Interviewer: Which surface of the target, a DUF3284 domain-containing protein from Streptococcus, does this 64-residue minibinder cover?

Designer: It lies across the target's N-terminal loop, the face of several strands and a neighboring arginine-bearing helix. The structures and outcomes here are all computational: a model's predicted interface, not an assay, decides each comparison.

Interviewer: The target sequence is MTIELIPEEKQAFLDINFVERYEKFALARQFPEEKRNFEAIYKPAKVKELIESMGYTVTYNGREKFFRFSIAKDEATGLEAFLTIDVRTGRVELIWYVNKNDKPYAGTVLLSVARRLISLNYRIPYPHVRSYEELREVLEENISLYLEFFEALKKYQ

The starting binder is GLENVPEKLRIQAAVLIRQAIENGVSKDDPEKVVEEVAKEYEADGLTISEAMQKRLAELVKLLQ

The predicted pose of the binder on its target:
Amino acid sequence: MTIELIPEEKQAFLDINFVERYEKFALARQFPEEKRNFEAIYKPAKVKELIESMGYTVTYNGREKFFRFSIAKDEATGLEAFLTIDVRTGRVELIWYVNKNDKPYAGTVLLSVARRLISLNYRIPYPHVRSYEELREVLEENISLYLEFFEALKKYQ
Amino acid sequence: GLENVPEKLRIQAAVLIRQAIENGVSKDDPEKVVEEVAKEYEADGLTISEAMQKRLAELVKLLQ
């Protein structure tokens, strides 16, 4: 048995048509193994600079090799949306997590959403990037979707 | 205490703990809550060690 998303979280994902949109996003970013060369050009400082250039204050966990930043905070509801990204190899792992009044409230690893909403057999592959330009595109598109999720989640407060 | 729990795991587990309690797992049974969290990780092909599960039970108590 798996843990169910809480009702308002589940509905927010459904409202934005998350599964279809994220699947299209991820499937557009599949490449043959010989094109998966991002690790050779990966530098944590460059990823940090990219995220900062988009207007975010980002922290890097060097021990675990991932980045974390807030994308939105709503004072009226007490909600704050955080994004983590692990991209060292070019495979993009994204976690959305939302605190309410500085306490854990909602979130999941994005690849798990289809499994948790629809069925155990519904698997969406990780998106991949081959360059910093593609990484910017992934972040821009994912953050745009996340902001829609955040607005949907606010409706159910 | 929790400095020995990897940060990414702590972030994910904290949310899963809340979700498990909202699903009806007793907040007064930290071991059962952590058991459900571990099952969620196994659904994604990941294993949480027994030692780490004990540390996560402390997190359940702290999130009360």

How do they meet?

Designer: The binder's first helix runs over the strands toward target I3. Its second faces target I3, R115 and R116, and its third reaches target P104. Mutations are always in the binder, and each variant is compared with the reference, the best design so far.

Interviewer: Take L16V+K39G. L16 rests against target I3, and K39 grazes target M1. What happens?

Designer: The variant scores far below the start, and the model cannot place it with confidence. Valine and glycine both favor helices less than the residues they replace, so a less stable binder is one possible reason.

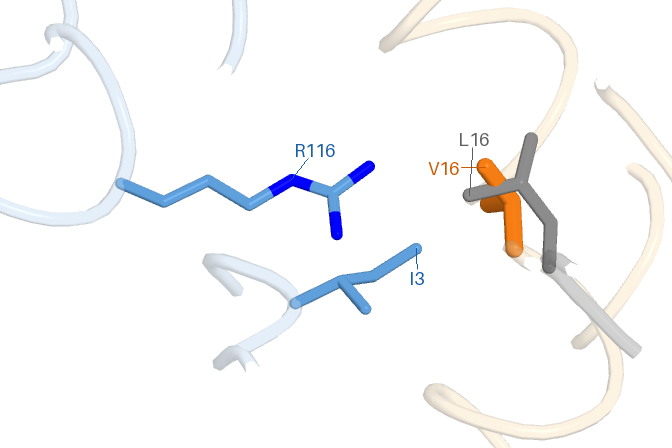
L16V near target I3 and R116, with the old side chain gray, the new one orange and target residues blue. In every panel, a dashed line is a polar contact in that particular model; the text follows the consensus of the predictions, so the two can differ.

Interviewer: In A14G+Y41M, A14 sits against target P104, while Y41 has no consistent partner on the target.

Designer: Predicted affinity rises, and this becomes the reference. G14 only brushes P104, M41 stays off the target, and binder K8 loses its salt bridge to target E93. The contacts don't explain the gain, and neither mutation can be credited alone.

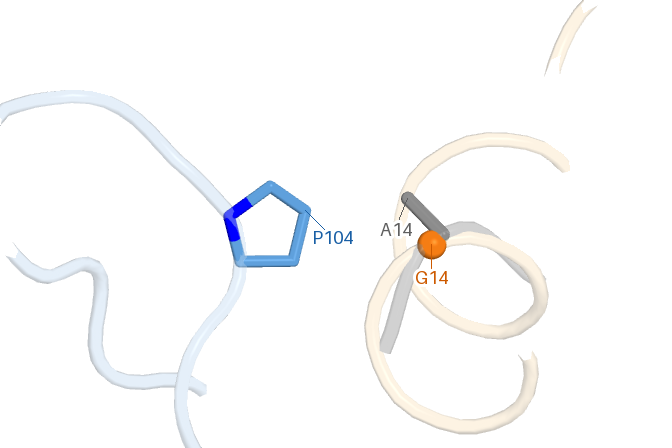
A14G beside target P104.

Interviewer: What about K8M+E36S? K8 lies against target F66 and I95 and forms a salt bridge with D86. E36 touches target I3.

Designer: It is inferior by the score. M8 keeps the hydrophobic contacts and a backbone hydrogen bond to target E64, and S36 still reaches I3. The D86 salt bridge is gone, suggesting that lysine's charge matters as well as its long carbon chain.

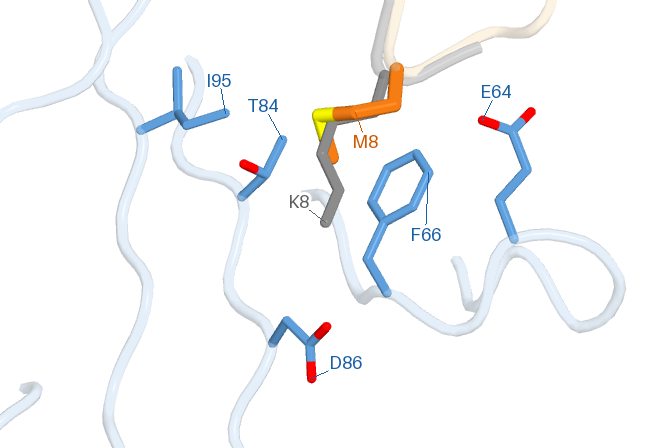
K8M among target E64, F66, D86 and I95.

Interviewer: P6V+E36R changes a loop proline that skims target E64, and again the glutamate beside target I3.

Designer: Predicted affinity falls sharply. V6 meets E64 more fully and R36 reaches target M1 and I3, but binder A20 loses I3. The added contact may not repay the loss of proline's rigidity or the bulk of arginine.

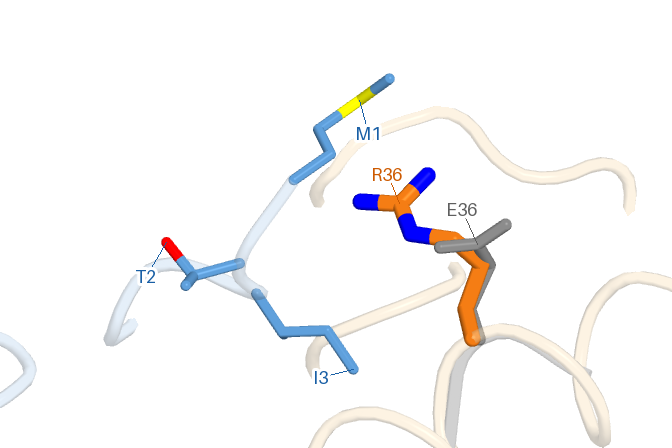
E36R by target M1, T2 and I3.

Interviewer: And E36D+L63A, where E36 meets target I3 and L63 leans on target P104?

Designer: That scores far below the reference. D36 retains I3, but A63 no longer holds P104, and binder E22 and N23 lose side-on contact with target I6 and E4. Shortening the leucine probably removes a support for the third helix, though aspartate may contribute.

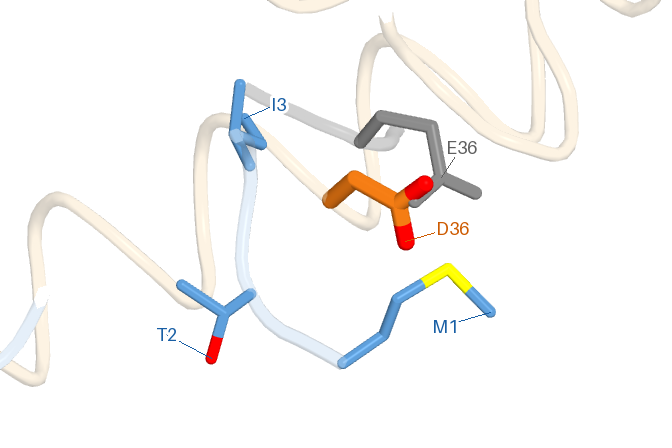
E36D near target M1, T2 and I3.

Interviewer: E36Y+D44N alters that same neighbor of target I3, along with D44, which forms a salt bridge with target R115.

Designer: The variant is inferior by the score. Y36 covers target M1 and I3, and N44 hydrogen-bonds to R115 in place of the ion pair. As with R36, binder A20 loses I3, so a large residue at 36 may disturb the fit there.

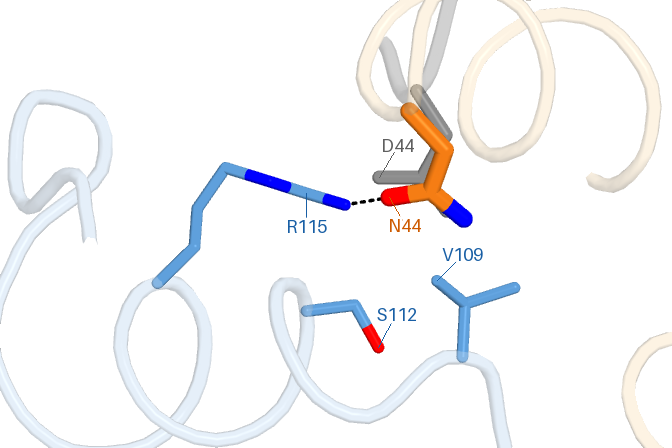
D44N facing target V109, S112 and R115.

Interviewer: How does R18E+E22D fare? R18 lies along target Y105 and hydrogen-bonds to its backbone, and E22 touches target I6.

Designer: There is a large fall in predicted affinity. D22 keeps I6, but E18 trades Y105 for target P104. Glutamate is shorter than arginine and cannot donate that hydrogen bond, which plausibly accounts for part of the loss.

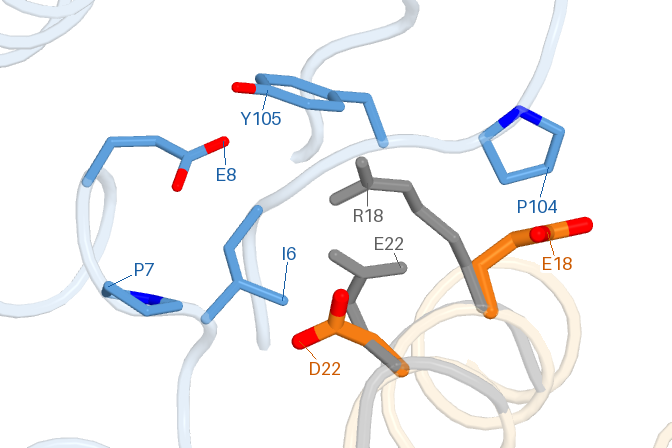
R18E+E22D near target I6, P104 and Y105.

Interviewer: Consider N23H+E40W. N23 touches target I3 and E4 and bonds to the E4 backbone. E40 touches I3 and pairs with target R115 and R116.

Designer: It lands far below the reference. H23 adds a bond to the target L5 backbone, and W40 spreads over target T2, I3, R116 and L120. But E40's salt bridges disappear, as does binder R18's bond to target Y105. Aromatic surface seems a poor substitute for negative charge here.

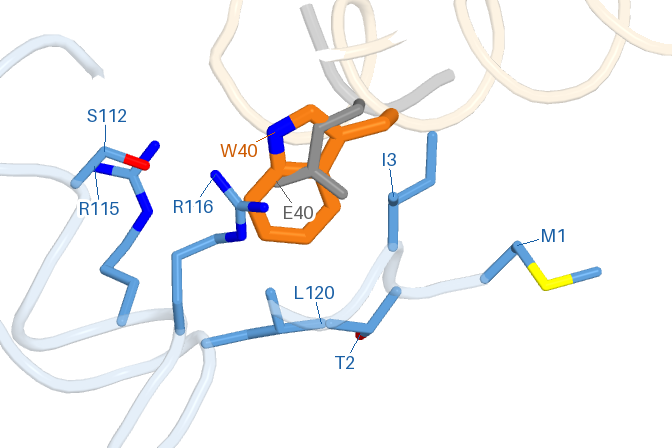
E40W among target T2, I3, R115, R116 and L120.

Interviewer: In G14R+L16Y, both old residues make only glancing contact, G14 with target P104 and L16 with target I3 and R116.

Designer: By the score it is much inferior. R14 presses against P104, and Y16 bonds to target T108 and meets R116, while binder Q12 loses target I95. The larger side chains may push the first helix out of position.

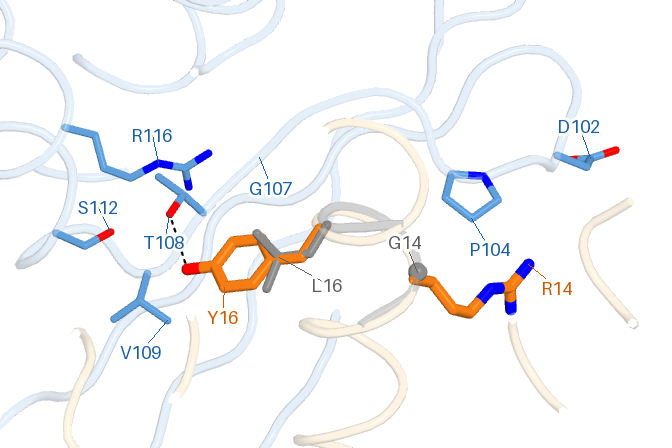
G14R+L16Y near target P104, T108 and R116.

Interviewer: What of L16H+A20Y? L16 skims target I3 and R116, and A20 sits against I3.

Designer: Predicted affinity drops steeply. H16 hydrogen-bonds to R116 and Y20 keeps I3, but binder R18 loses its bond to target Y105 and picks up P104. That shift suggests the helix has to adjust to fit the rings.

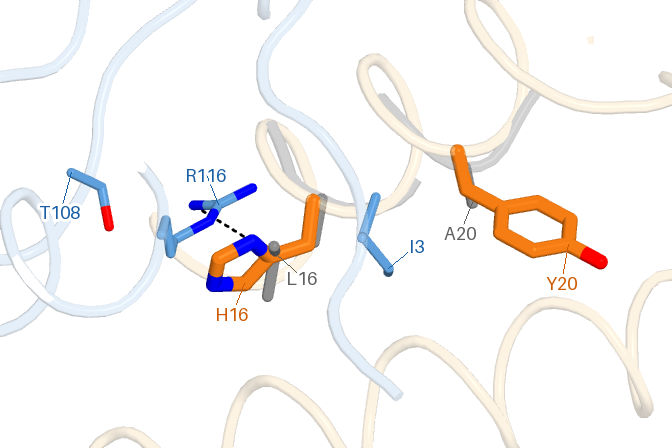
L16H+A20Y around target I3, T108 and R116.

Interviewer: E22D+E40Q shortens the contact with target I6 and neutralizes the partner of target R115 and R116.

Designer: It scores below the reference. D22 still touches I6, Q40 still touches target I3, and binder D44 gains a hydrogen bond to target S112. Glutamine keeps glutamate's shape without its salt bridges, so lost charge is the likely cause, although E22D could share it.

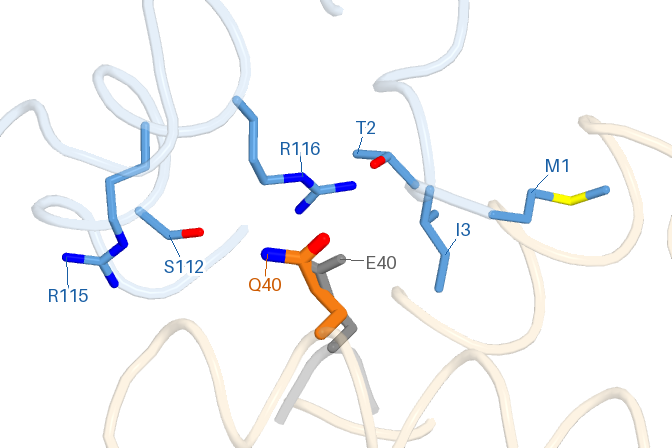
E40Q near target I3, S112, R115 and R116.

Interviewer: Then K8T+Q12Y. K8 engages target E64, F66, D86 and I95, and Q12 lies over target I95 and V109.

Designer: The result is far inferior by the score, with no reliable binding arrangement predicted. Threonine lacks lysine's reach and charge, and tyrosine may be too large for the strand face, but there are no dependable contacts to check this against.

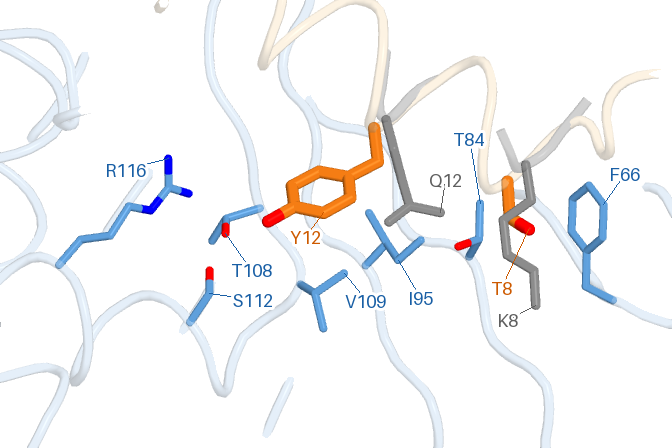
K8T+Q12Y by target F66, T84, I95 and V109.

Interviewer: L16R+E40Q replaces the leucine grazing target I3 and R116, and the glutamate paired with target R115 and R116.

Designer: Predicted affinity falls a long way. Q40 keeps I3 without the salt bridges, and R16 puts a positive charge close to R116. The drop exceeds that of E22D+E40Q, which fits repulsion adding to lost attraction.

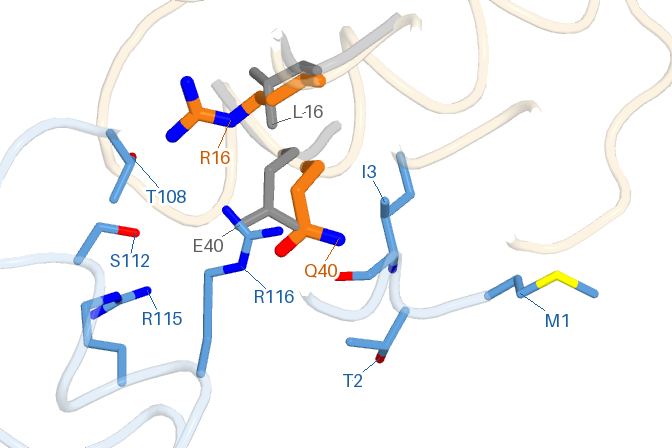
L16R+E40Q near target I3, R115 and R116.

Interviewer: How about E3D+R18L? Binder E3 just reaches target R63, and R18 holds target Y105.

Designer: This one scores below the reference. D3 makes no lasting contact, and L18, like E18, settles against target P104 instead of Y105. Both replacements point to arginine suiting Y105, though neither comes alone.

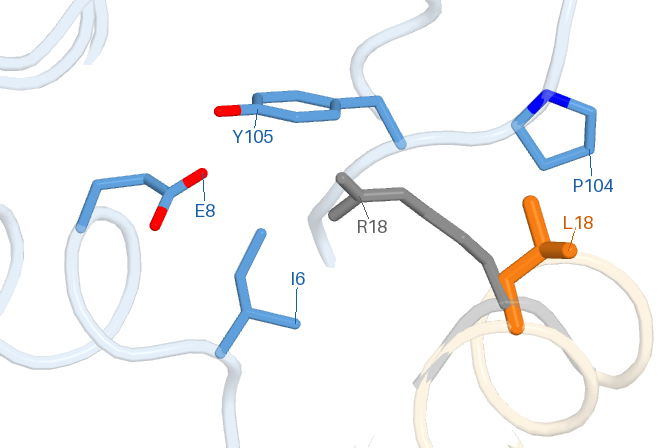
R18L near target P104 and Y105.

Interviewer: L16N+D44N changes the light contact with target I3 and R116, plus D44's salt bridge to target R115.

Designer: Predicted affinity is essentially unchanged, and the reference stays. N16 meets I3, while N44 touches target V109 and hydrogen-bonds to R115. Binder A20 loses I3 here too, so that loss need not be costly. Unless the effects cancel, neither leucine at 16 nor charge at 44 is essential.

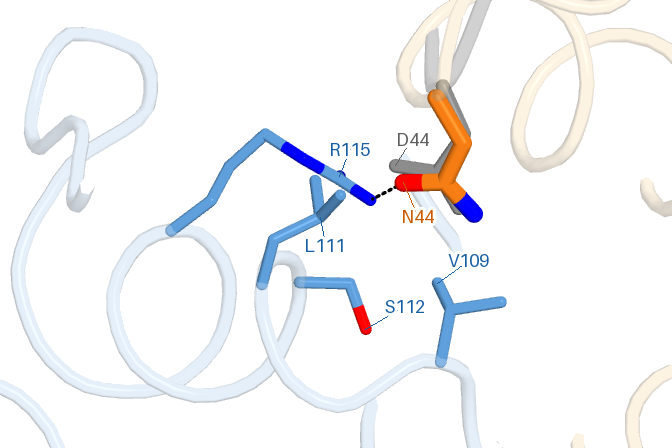
D44N beside target V109, S112 and R115.

Interviewer: In V15A+L63N, V15 covers target A106 and G107, and L63 rests on target P104.

Designer: It is inferior by the score. A15 keeps both partners, but N63 loses P104, just as A63 does. That repetition suggests the proline ring needs a sizable hydrophobic neighbor, although the smaller residue at 15 may also cost something.

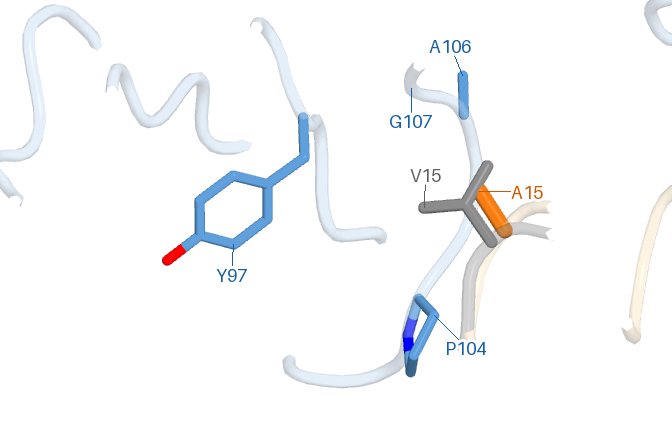
V15A over target Y97, A106 and G107.

Interviewer: What does E36N+A43L do? E36 touches target I3, and A43 only brushes target R115.

Designer: It scores above the reference and replaces it. N36 keeps I3, and binder L16 now sits firmly against I3 too. L43 lies against target R115 and L120, with a backbone hydrogen bond to target R123. Leucine plausibly covers exposed hydrophobic surface, including the arginine's carbon chain, but its share can't be separated from that of E36N.

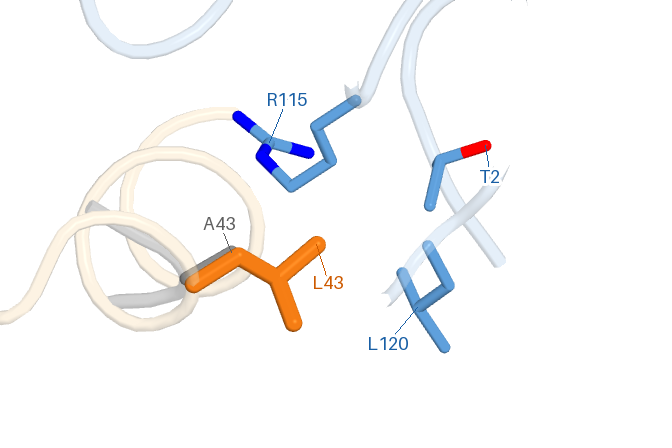
A43L next to target T2, R115 and L120.

Interviewer: Take N23Q+E40D. N23 bonds to the target E4 backbone. E40 bonds to the target I3 backbone and pairs with R115 and R116.

Designer: Predicted affinity falls. Q23 and D40 preserve those interactions, yet binder Q19 loses a hydrogen bond to the target G107 backbone, and binder N36 loses I3. Side-chain length appears to matter even when the chemistry is kept.

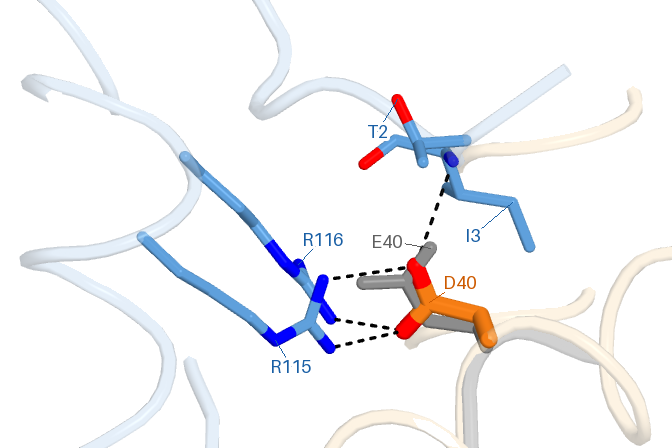
E40D among target T2, I3, R115 and R116.

Interviewer: And Q19N+N23H? Q19 hydrogen-bonds to target E9, R116 and the G107 backbone, while N23 holds target E4.

Designer: The variant scores far below the reference. N19 keeps R116 and touches target I3, but gives up E9 and G107. H23 bonds to the target E4 and L5 backbones, while binder L16 and N36 lose I3. Asparagine is probably too short to span glutamine's partners, though histidine, present in another large drop, may contribute.

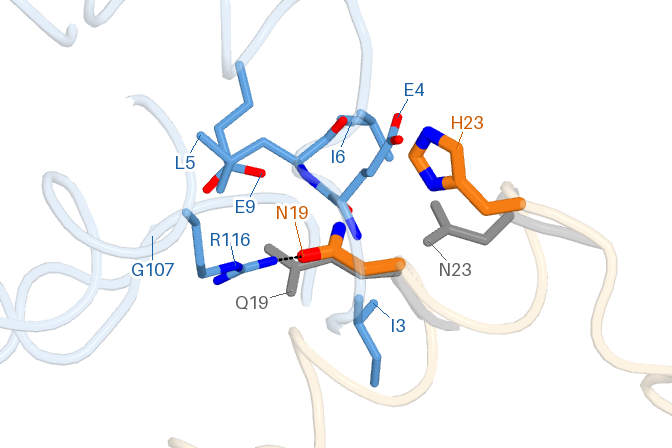
Q19N+N23H near target I3, E4, L5, E9, G107 and R116.

Interviewer: Which design is best overall?

Designer: The one carrying A14G+Y41M and E36N+A43L. It scores far above the start, with a confidently predicted interface, though whether it really binds is unknown.

Its sequence is GLENVPEKLRIQAGVLIRQAIENGVSKDDPEKVVENVAKEMELDGLTISEAMQKRLAELVKLLQ

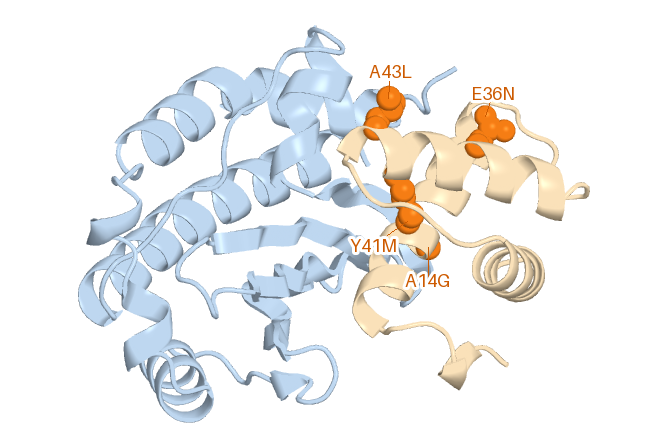
The whole final complex, with the target pale blue, the binder pale orange and side chains that differ from the start as orange spheres.

Interviewer: So what does this target want from a binder?

Designer: Since the mutations come in pairs, each assignment is an inference. Over the strands, the predictions favor a long, positive K8 for target F66, I95 and D86, and an arginine at 18 along target Y105. Binder I11, Q12 and V15 cover the surface between them, and a hydrophobic L63 meets target P104.

Near the target's N-terminal loop, they favor hydrogen-bonding side chains of the right length, Q19 and N23, with modest-sized residues at 16, 20 and 36 around target I3. At the target helix, they favor glutamate at 40 for R115 and R116, and leucine at 43 against R115 and L120, paired with asparagine at 36. Position 44 seems to accept a neutral hydrogen-bonding residue.

The predictions weigh against bulky rings or arginines crowding target I3, positive charge beside target R116, removing the charge at binder 8 or 40, and shortening binder 19 or 63. Extra contacts seldom help when they come at the expense of these.